A lone aromatic residue, a phenylalanine, marks this site on the target, a DUF3349 domain-containing protein from Mycobacteriales. It sits in a mostly helical, hydrophobic surface bordered by charged side chains. The structures and binding outcomes here are all computed, with no experimental measurements behind them.

Target sequence: MSLPPFLSSIIGWLRAGYPNGVPEQDYIPLFALLTRRLSEDEVDAVADALVEEGDIPIEKTDIQVLITKVTDELPLESDVDRVRSNLAAGGWPLAGPAQ

Starting minibinder, 94 residues: SMFGVIAEYREKIRKAENLEEFLEVVKEMIEEIKNHPRFQEAYEIFQDLDEAIKKTIEKLNSGEITEDEAFEKMEILKVLALIVLRLMELTLAQ

Folding the sequences together gives this model.
Amino acid sequence: MSLPPFLSSIIGWLRAGYPNGVPEQDYIPLFALLTRRLSEDEVDAVADALVEEGDIPIEKTDIQVLITKVTDELPLESDVDRVRSNLAAGGWPLAGPAQ
Amino acid sequence: SMFGVIAEYREKIRKAENLEEFLEVVKEMIEEIKNHPRFQEAYEIFQDLDEAIKKTIEKLNSGEITEDEAFEKMEILKVLALIVLRLMELTLAQ
Repeated sequence: MSLPPFLSSIIGWLRAGYPNGVPEQDYIPLFALLTRRLSEDEVDAVADALVEEGDIPIEKTDIQVLITKVTDELPLESDVDRVRSNLAAGGWPLAGPAQ
Repeated sequence: SMFGVIAEYREKIRKAENLEEFLEVVKEMIEEIKNHPRFQEAYEIFQDLDEAIKKTIEKLNSGEITEDEAFEKMEILKVLALIVLRLMELTLAQ
């Protein structure tokens, strides 16, 4: 498996924005942000980052809880904004319509 | 190969335009892996996805949620499905 420079940057930005891992309450807002702002390749890179060993591990039970939670609710825009701010503070260039 | 099968399902998930198309892809994946000894955790998660998609369809049909809300739920569930597919790829690489 090869790690293109773009994927390495996304992993770095997630780690910088969430140095202690993504808290459970931020996963759904994160995924909503990904679907709204990122290309298919960028979403794939984030998914890869979440499952690879490192600072941002996601486990089977986390995924199952999130699946259930999505059926019952959608994130508030303030939650999405908080996640965007955390990623931007980590260096993720979420500016503009580059998507 | 199983890597090729996973890549095919990744494309099918991305291309599903509505909840019913997405559900069919998830059902196909469940059948593909149900007896695979190394994918039992993925199998269980895809079963949860199947139930979540069915619930979302039910809520849409009853009027509990709008079409826009259902679409957003579907797109988030697709991200979760893509994560599971990546876990399966890492399992194969071991």

The binder lays helix 4 across target Phe31, with helix 3 alongside and helix 1 reaching an acidic edge. Mutations are always in the binder, and each trial is built on and compared with the parent, meaning the best design so far.

## Trial 1: position 73

With p.Lys73Asp, predicted affinity falls sharply. Lys73, on binder helix 4, hydrogen-bonds to the backbone of target Val70 and Thr71 and rests against Val70 and Leu74. The variant cannot be placed reliably, probably because a short carboxylate cannot donate those bonds and is repelled by backbone carbonyls.

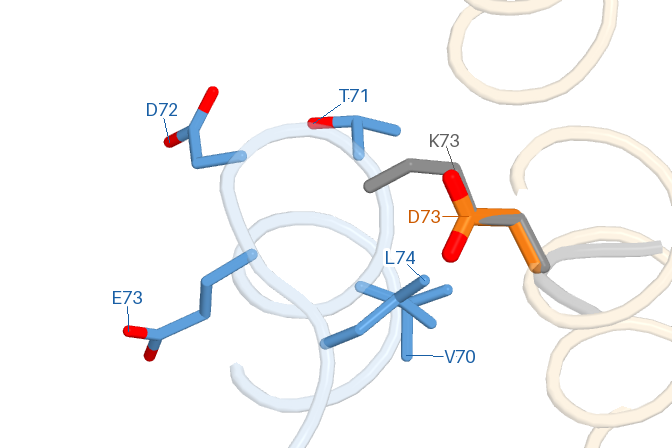
p.Lys73Asp overlaid on the parent's pose near target Val70 to Leu74, with the old side chain gray, the new one orange and target residues blue. Each close-up shows one of several predicted models, with close polar atoms joined by dashes; the text goes by what most predictions agree on, which may be fewer bonds.

## Trial 2: positions 72 and 73

Combining p.Glu72Tyr and p.Lys73His reduces predicted binding. Tyrosine trades a salt bridge to target Arg36 for a hydrogen bond and adds packing on Ala32, Arg36 and Pro75. Histidine keeps the backbone bond to target Val70 but loses the one to Thr71. Either polar loss could outweigh the extra packing.

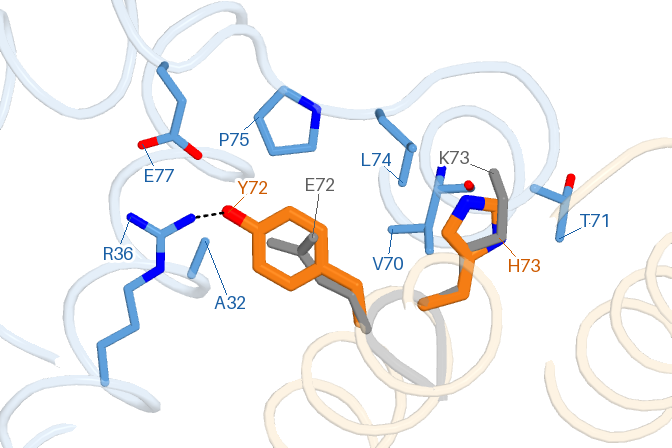
p.Glu72Tyr and p.Lys73His beside target Arg36, Val70, Thr71 and Leu74.

## Trial 3: positions 73 and 79

The variant carrying p.Lys73Trp and p.Val79Tyr scores far below the parent. No dependable binding mode emerges. Tryptophan may disrupt the lysine's backbone bonds, or tyrosine may crowd target Phe31, which binder Val79 touches; the effects cannot be separated.

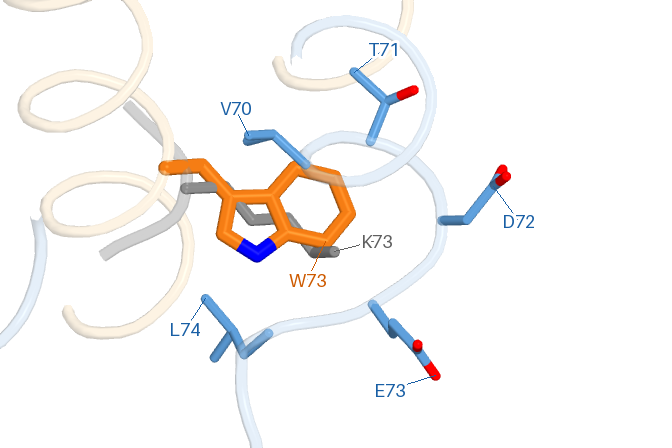
p.Lys73Trp near target Val70, Thr71 and Leu74.

## Trial 4: positions 14 and 86

After p.Arg14Asn and p.Arg86Asp, the modelled interaction gets much weaker. In the parent, Arg14 on helix 1 pairs with target Asp44, and Arg86 on helix 4 with target Asp48 and Glu52. The variant has no convincing placement, plausibly because it removes positive charge and points an acid at this acidic edge.

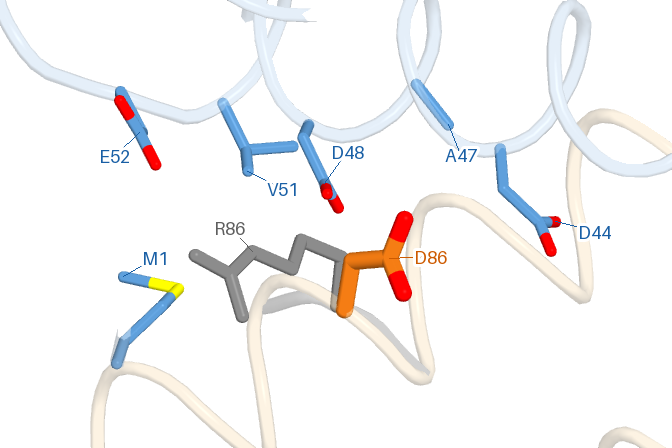
p.Arg86Asp overlaid on the parent's pose near target Asp48, Val51 and Glu52.

## Trial 5: position 76

Introducing p.Ile76Phe lowers predicted affinity. This helix 4 residue still contacts target Ile28, Phe31, Ala32 and Val70, and now reaches Pro75. However, binder Leu80 loses target Phe31 and binder Ile45 loses target Gln64, suggesting that the larger ring disturbs the surrounding fit.

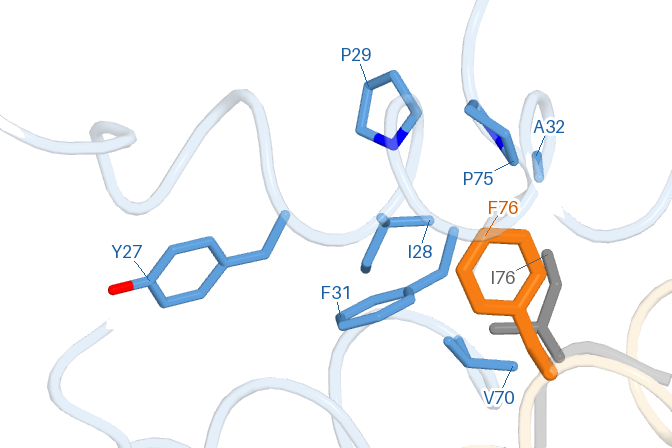
p.Ile76Phe among target Ile28, Phe31, Ala32, Val70 and Pro75.

## Trial 6: position 44

With p.Glu44Ile, predicted binding is improved, and this variant becomes the parent. Glu44 on binder helix 3 forms a salt bridge with target Lys60, whereas isoleucine only grazes Lys60 and Gln64. Binder Leu90 also loses contact with target Val51, so the contacts do not explain the gain.

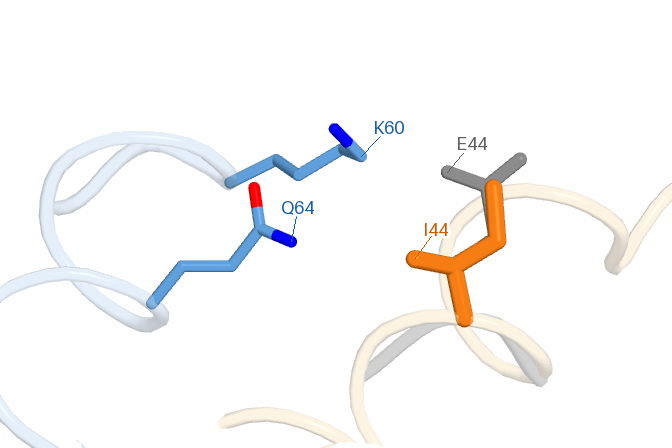
p.Glu44Ile beside target Lys60 and Gln64.

## Trial 7: positions 44 and 86

Pairing p.Ile44Glu with p.Arg86Ile makes predicted affinity much lower. The binder's placement becomes uncertain. The reversion undoes the previous mutation, while isoleucine at 86 cannot keep arginine's salt bridge to target Glu52, a likely further cost.

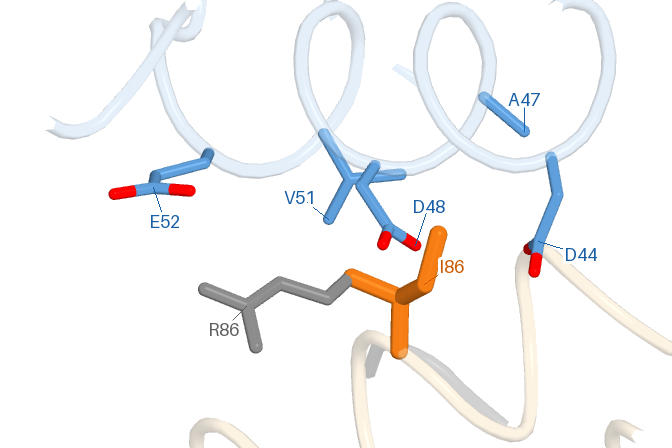
p.Arg86Ile overlaid on the parent's pose beside target Asp48, Val51 and Glu52.

## Trial 8: positions 77 and 86

Together, p.Leu77Tyr and p.Arg86Glu greatly reduce predicted binding. There is no trustworthy complex to inspect. Leu77 on binder helix 4 sits against target Ile67 and Val70, where tyrosine may be too bulky, and glutamate at 86 would face the target's acids. Either could be responsible.

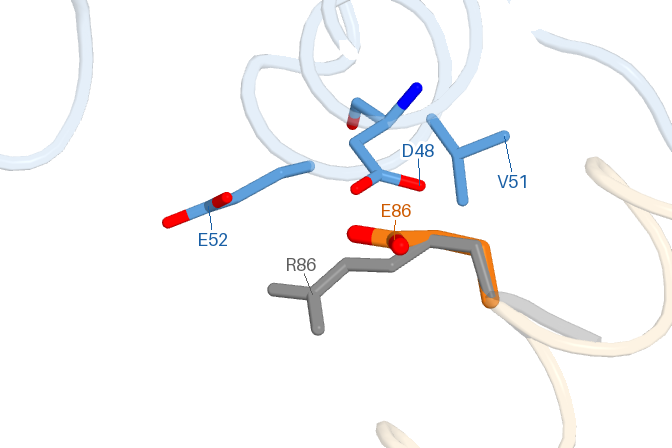
p.Arg86Glu overlaid on the parent's pose with target Asp48, Val51 and Glu52.

## Trial 9: positions 82 and 86

The combination of p.Leu82Arg and p.Arg86Phe scores far below the parent. Again the binding mode is unresolved. Leu82 on binder helix 4 touches target Asp44, so arginine looks chemically reasonable there, but it apparently cannot replace the charge removed one turn away, and may do harm itself.

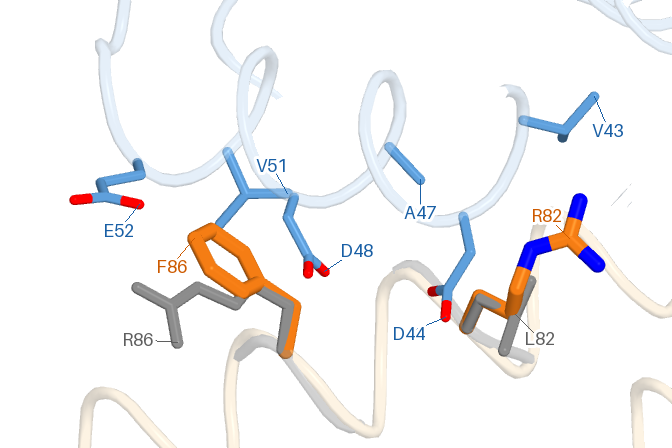
p.Leu82Arg and p.Arg86Phe overlaid on the parent's pose near target Asp44, Asp48 and Glu52.

## Trial 10: positions 14 and 87

With p.Arg14Lys and p.Leu87Phe, the modelled interaction gets stronger, and both join Ile44 in the new parent. Lysine keeps the salt bridges to target Asp41 and Asp44 while adding packing against Glu40 and Asp44. On helix 4, leucine touches only target Val51, but phenylalanine also reaches Lys60 and Ile63.

Binder Leu80 and Ile83 gain contact with target Ile63 too. Fuller hydrophobic packing may outweigh the new, close approach of binder Glu11 to the like-charged target Asp41, though neither mutation can be credited alone.

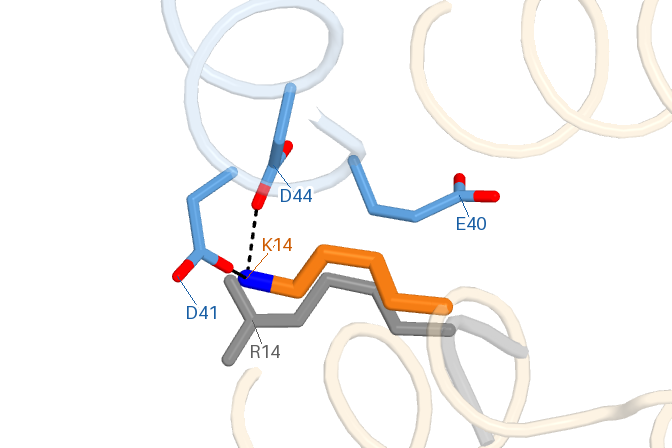
p.Arg14Lys beside target Glu40, Asp41 and Asp44.

## Trial 11: position 83

After p.Ile83Gln, predicted affinity falls steeply. Ile83 on binder helix 4 nestles among target Phe31, Ala47, Val51, Ile58 and Ile63. Glutamine makes no lasting contact, the binder shifts, and its Ile76, Leu80 and Arg86 lose contacts too. Burying an amide in this nonpolar pocket is probably too costly.

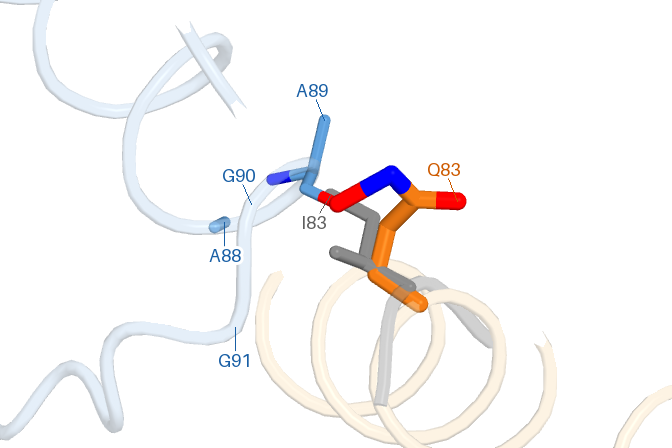
p.Ile83Gln with the parent overlaid on the new pose, near target Ala88 to Gly91.

## Trial 12: positions 41 and 86

Making p.Glu41Asp and p.Arg86Lys leaves predicted binding essentially unchanged, so the parent stays. Aspartate on helix 3 preserves the salt bridge to target Lys60. Lysine keeps the bridge to target Glu52 and adds one to Asp48. Charge seems to matter more than exact shape at these positions.

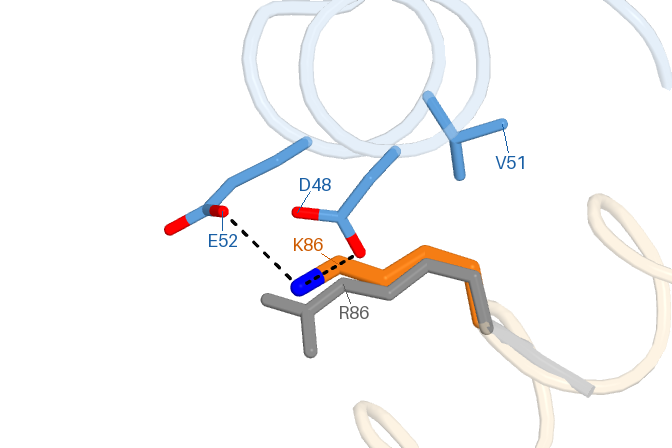
p.Arg86Lys beside target Asp48, Val51 and Glu52.

## Trial 13: position 76

On the current parent, p.Ile76Phe gives much lower predicted affinity. Isoleucine fits among target Ile28, Phe31, Ala32 and Val70, while the variant has no reliable placement. As in trial 5, the pocket appears to prefer the smaller side chain.

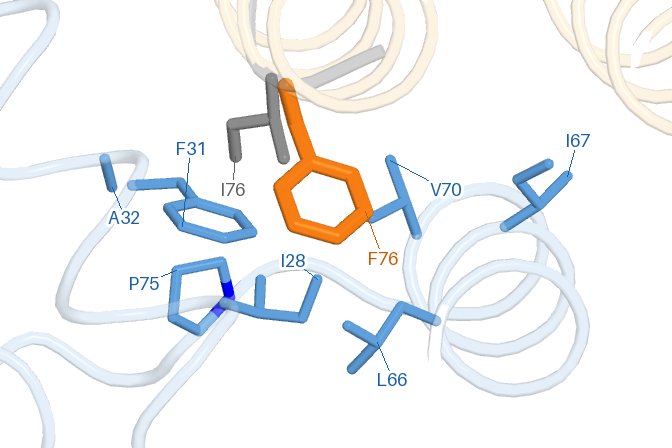
p.Ile76Phe overlaid on the parent's pose among target Ile28, Phe31, Ala32 and Val70.

## Trial 14: positions 44 and 86

The pair p.Ile44Glu and p.Arg86Lys scores about level with the parent and is not kept. Either residue at 44 merely brushes target Gln64. Lysine pairs with target Asp48 and Glu52, while binder Ile76 loses target Phe31. The contrast with trial 7 supports a positive charge at 86, although the parents differ.

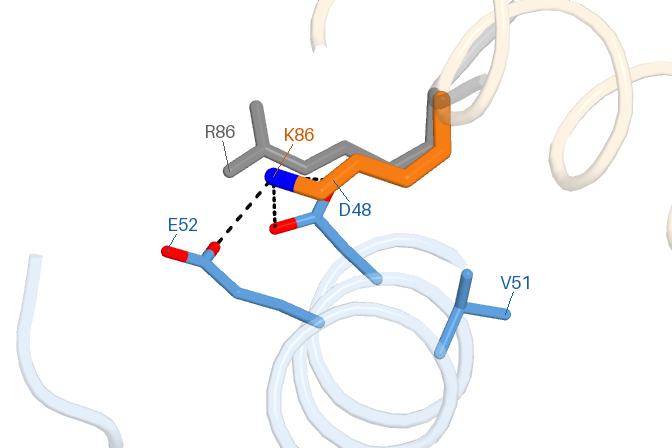
p.Arg86Lys near target Asp48, Val51 and Glu52.

## Trial 15: position 86

On its own, p.Arg86Lys leaves predicted affinity about the same, and the parent keeps arginine. Lysine retains the packing against target Asp48 and Val51 and the salt bridge to Glu52, so either cation appears to serve.

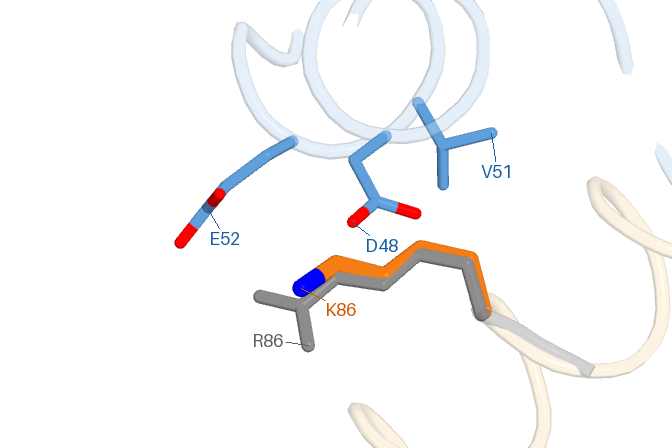
p.Arg86Lys with target Asp48, Val51 and Glu52.

## Trial 16: positions 41 and 44

With p.Glu41Asp and p.Ile44Glu, predicted binding is roughly unchanged, and neither is carried forward. Both acids form salt bridges with target Lys60. Packing also rearranges, with target Ile63 gaining binder Ile45 but losing binder Leu80, for example, and the added bridge brings no evident net benefit.

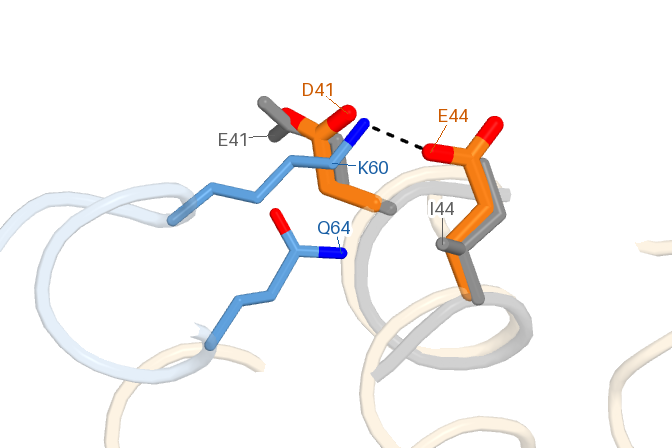
p.Glu41Asp and p.Ile44Glu beside target Lys60 and Gln64.

## Trial 17: position 44

The single reversion p.Ile44Glu scores about the same as the parent, so Ile44 stays. Isoleucine skims target Gln64, and glutamate holds no consistent contact. The advantage seen in trial 6 thus seems to depend on the rest of the binder.

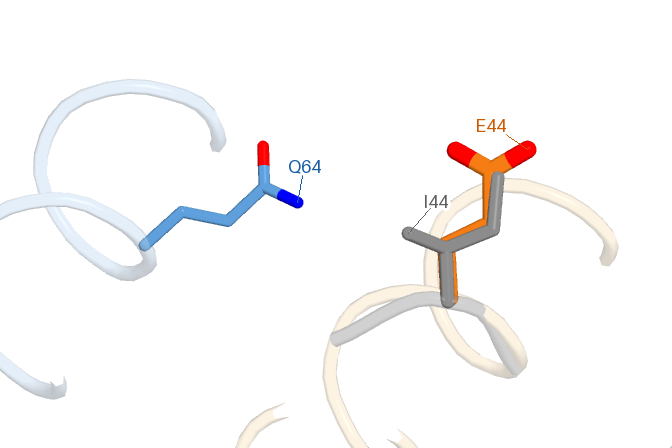
p.Ile44Glu near target Gln64.

## Trial 18: positions 41 and 48

Following p.Glu41Gln and p.Asp48Glu, the modelled interaction gets far weaker. Glutamine loses the salt bridge to target Lys60, and the longer acid at 48 touches target Gln64 without the former hydrogen bond. Binder Ile45 and Ile76 also lose packing. Either helix 3 mutation could account for the drop.

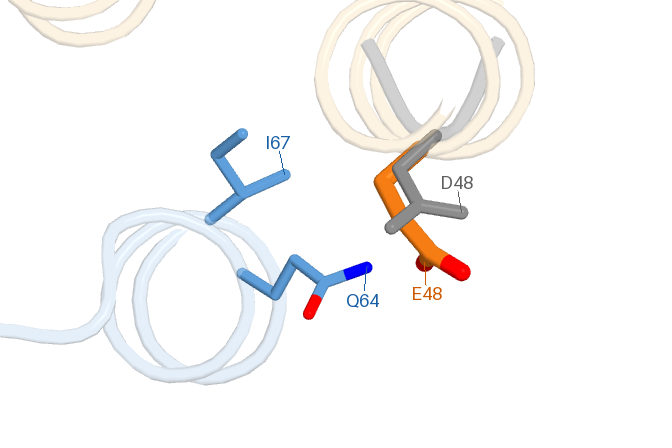
p.Asp48Glu beside target Gln64 and Ile67.

## What the predictions favor

The best design is the trial 10 variant, carrying p.Arg14Lys, p.Glu44Ile and p.Leu87Phe. Its interface is modelled with confidence, and its predicted affinity is far higher than that of the starting design.

Final sequence: SMFGVIAEYREKIKKAENLEEFLEVVKEMIEEIKNHPRFQEAYIIFQDLDEAIKKTIEKLNSGEITEDEAFEKMEILKVLALIVLRFMELTLAQ

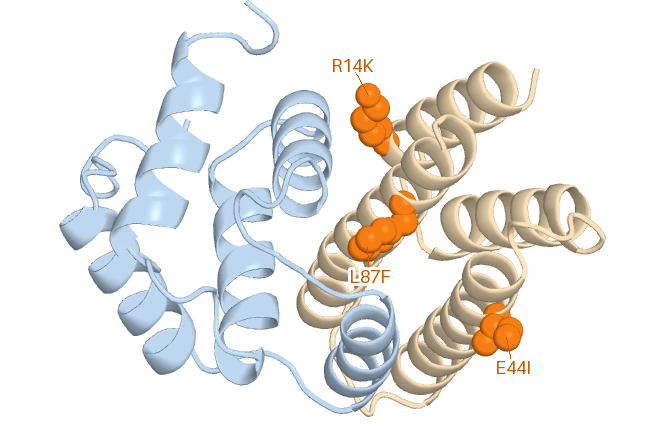
The final complex, with the target pale blue, the binder pale orange and side chains that differ from the start as orange spheres.

The predictions favor a hydrophobic face on binder helix 4, with Ile76 and Ile83 against target Phe31, supported by binder Leu77, Val79 and Leu80. Phenylalanine fits at binder position 87, though it is only tested together with Lys14.

Around that core, they favor binder Lys73 for bonding to the target backbone, and lysine or arginine at 14 and 86 facing the acidic edge. On helix 3, they favor keeping an acid at 41 for target Lys60 together with aspartate at 48 for target Gln64, while position 44 is tolerant in the final design.

The clearest things to avoid in the binder are aspartate at 73, phenylalanine at 76 and glutamine at 83. Removing the positive charge at 86 also accompanies a large predicted loss every time, although always alongside another mutation.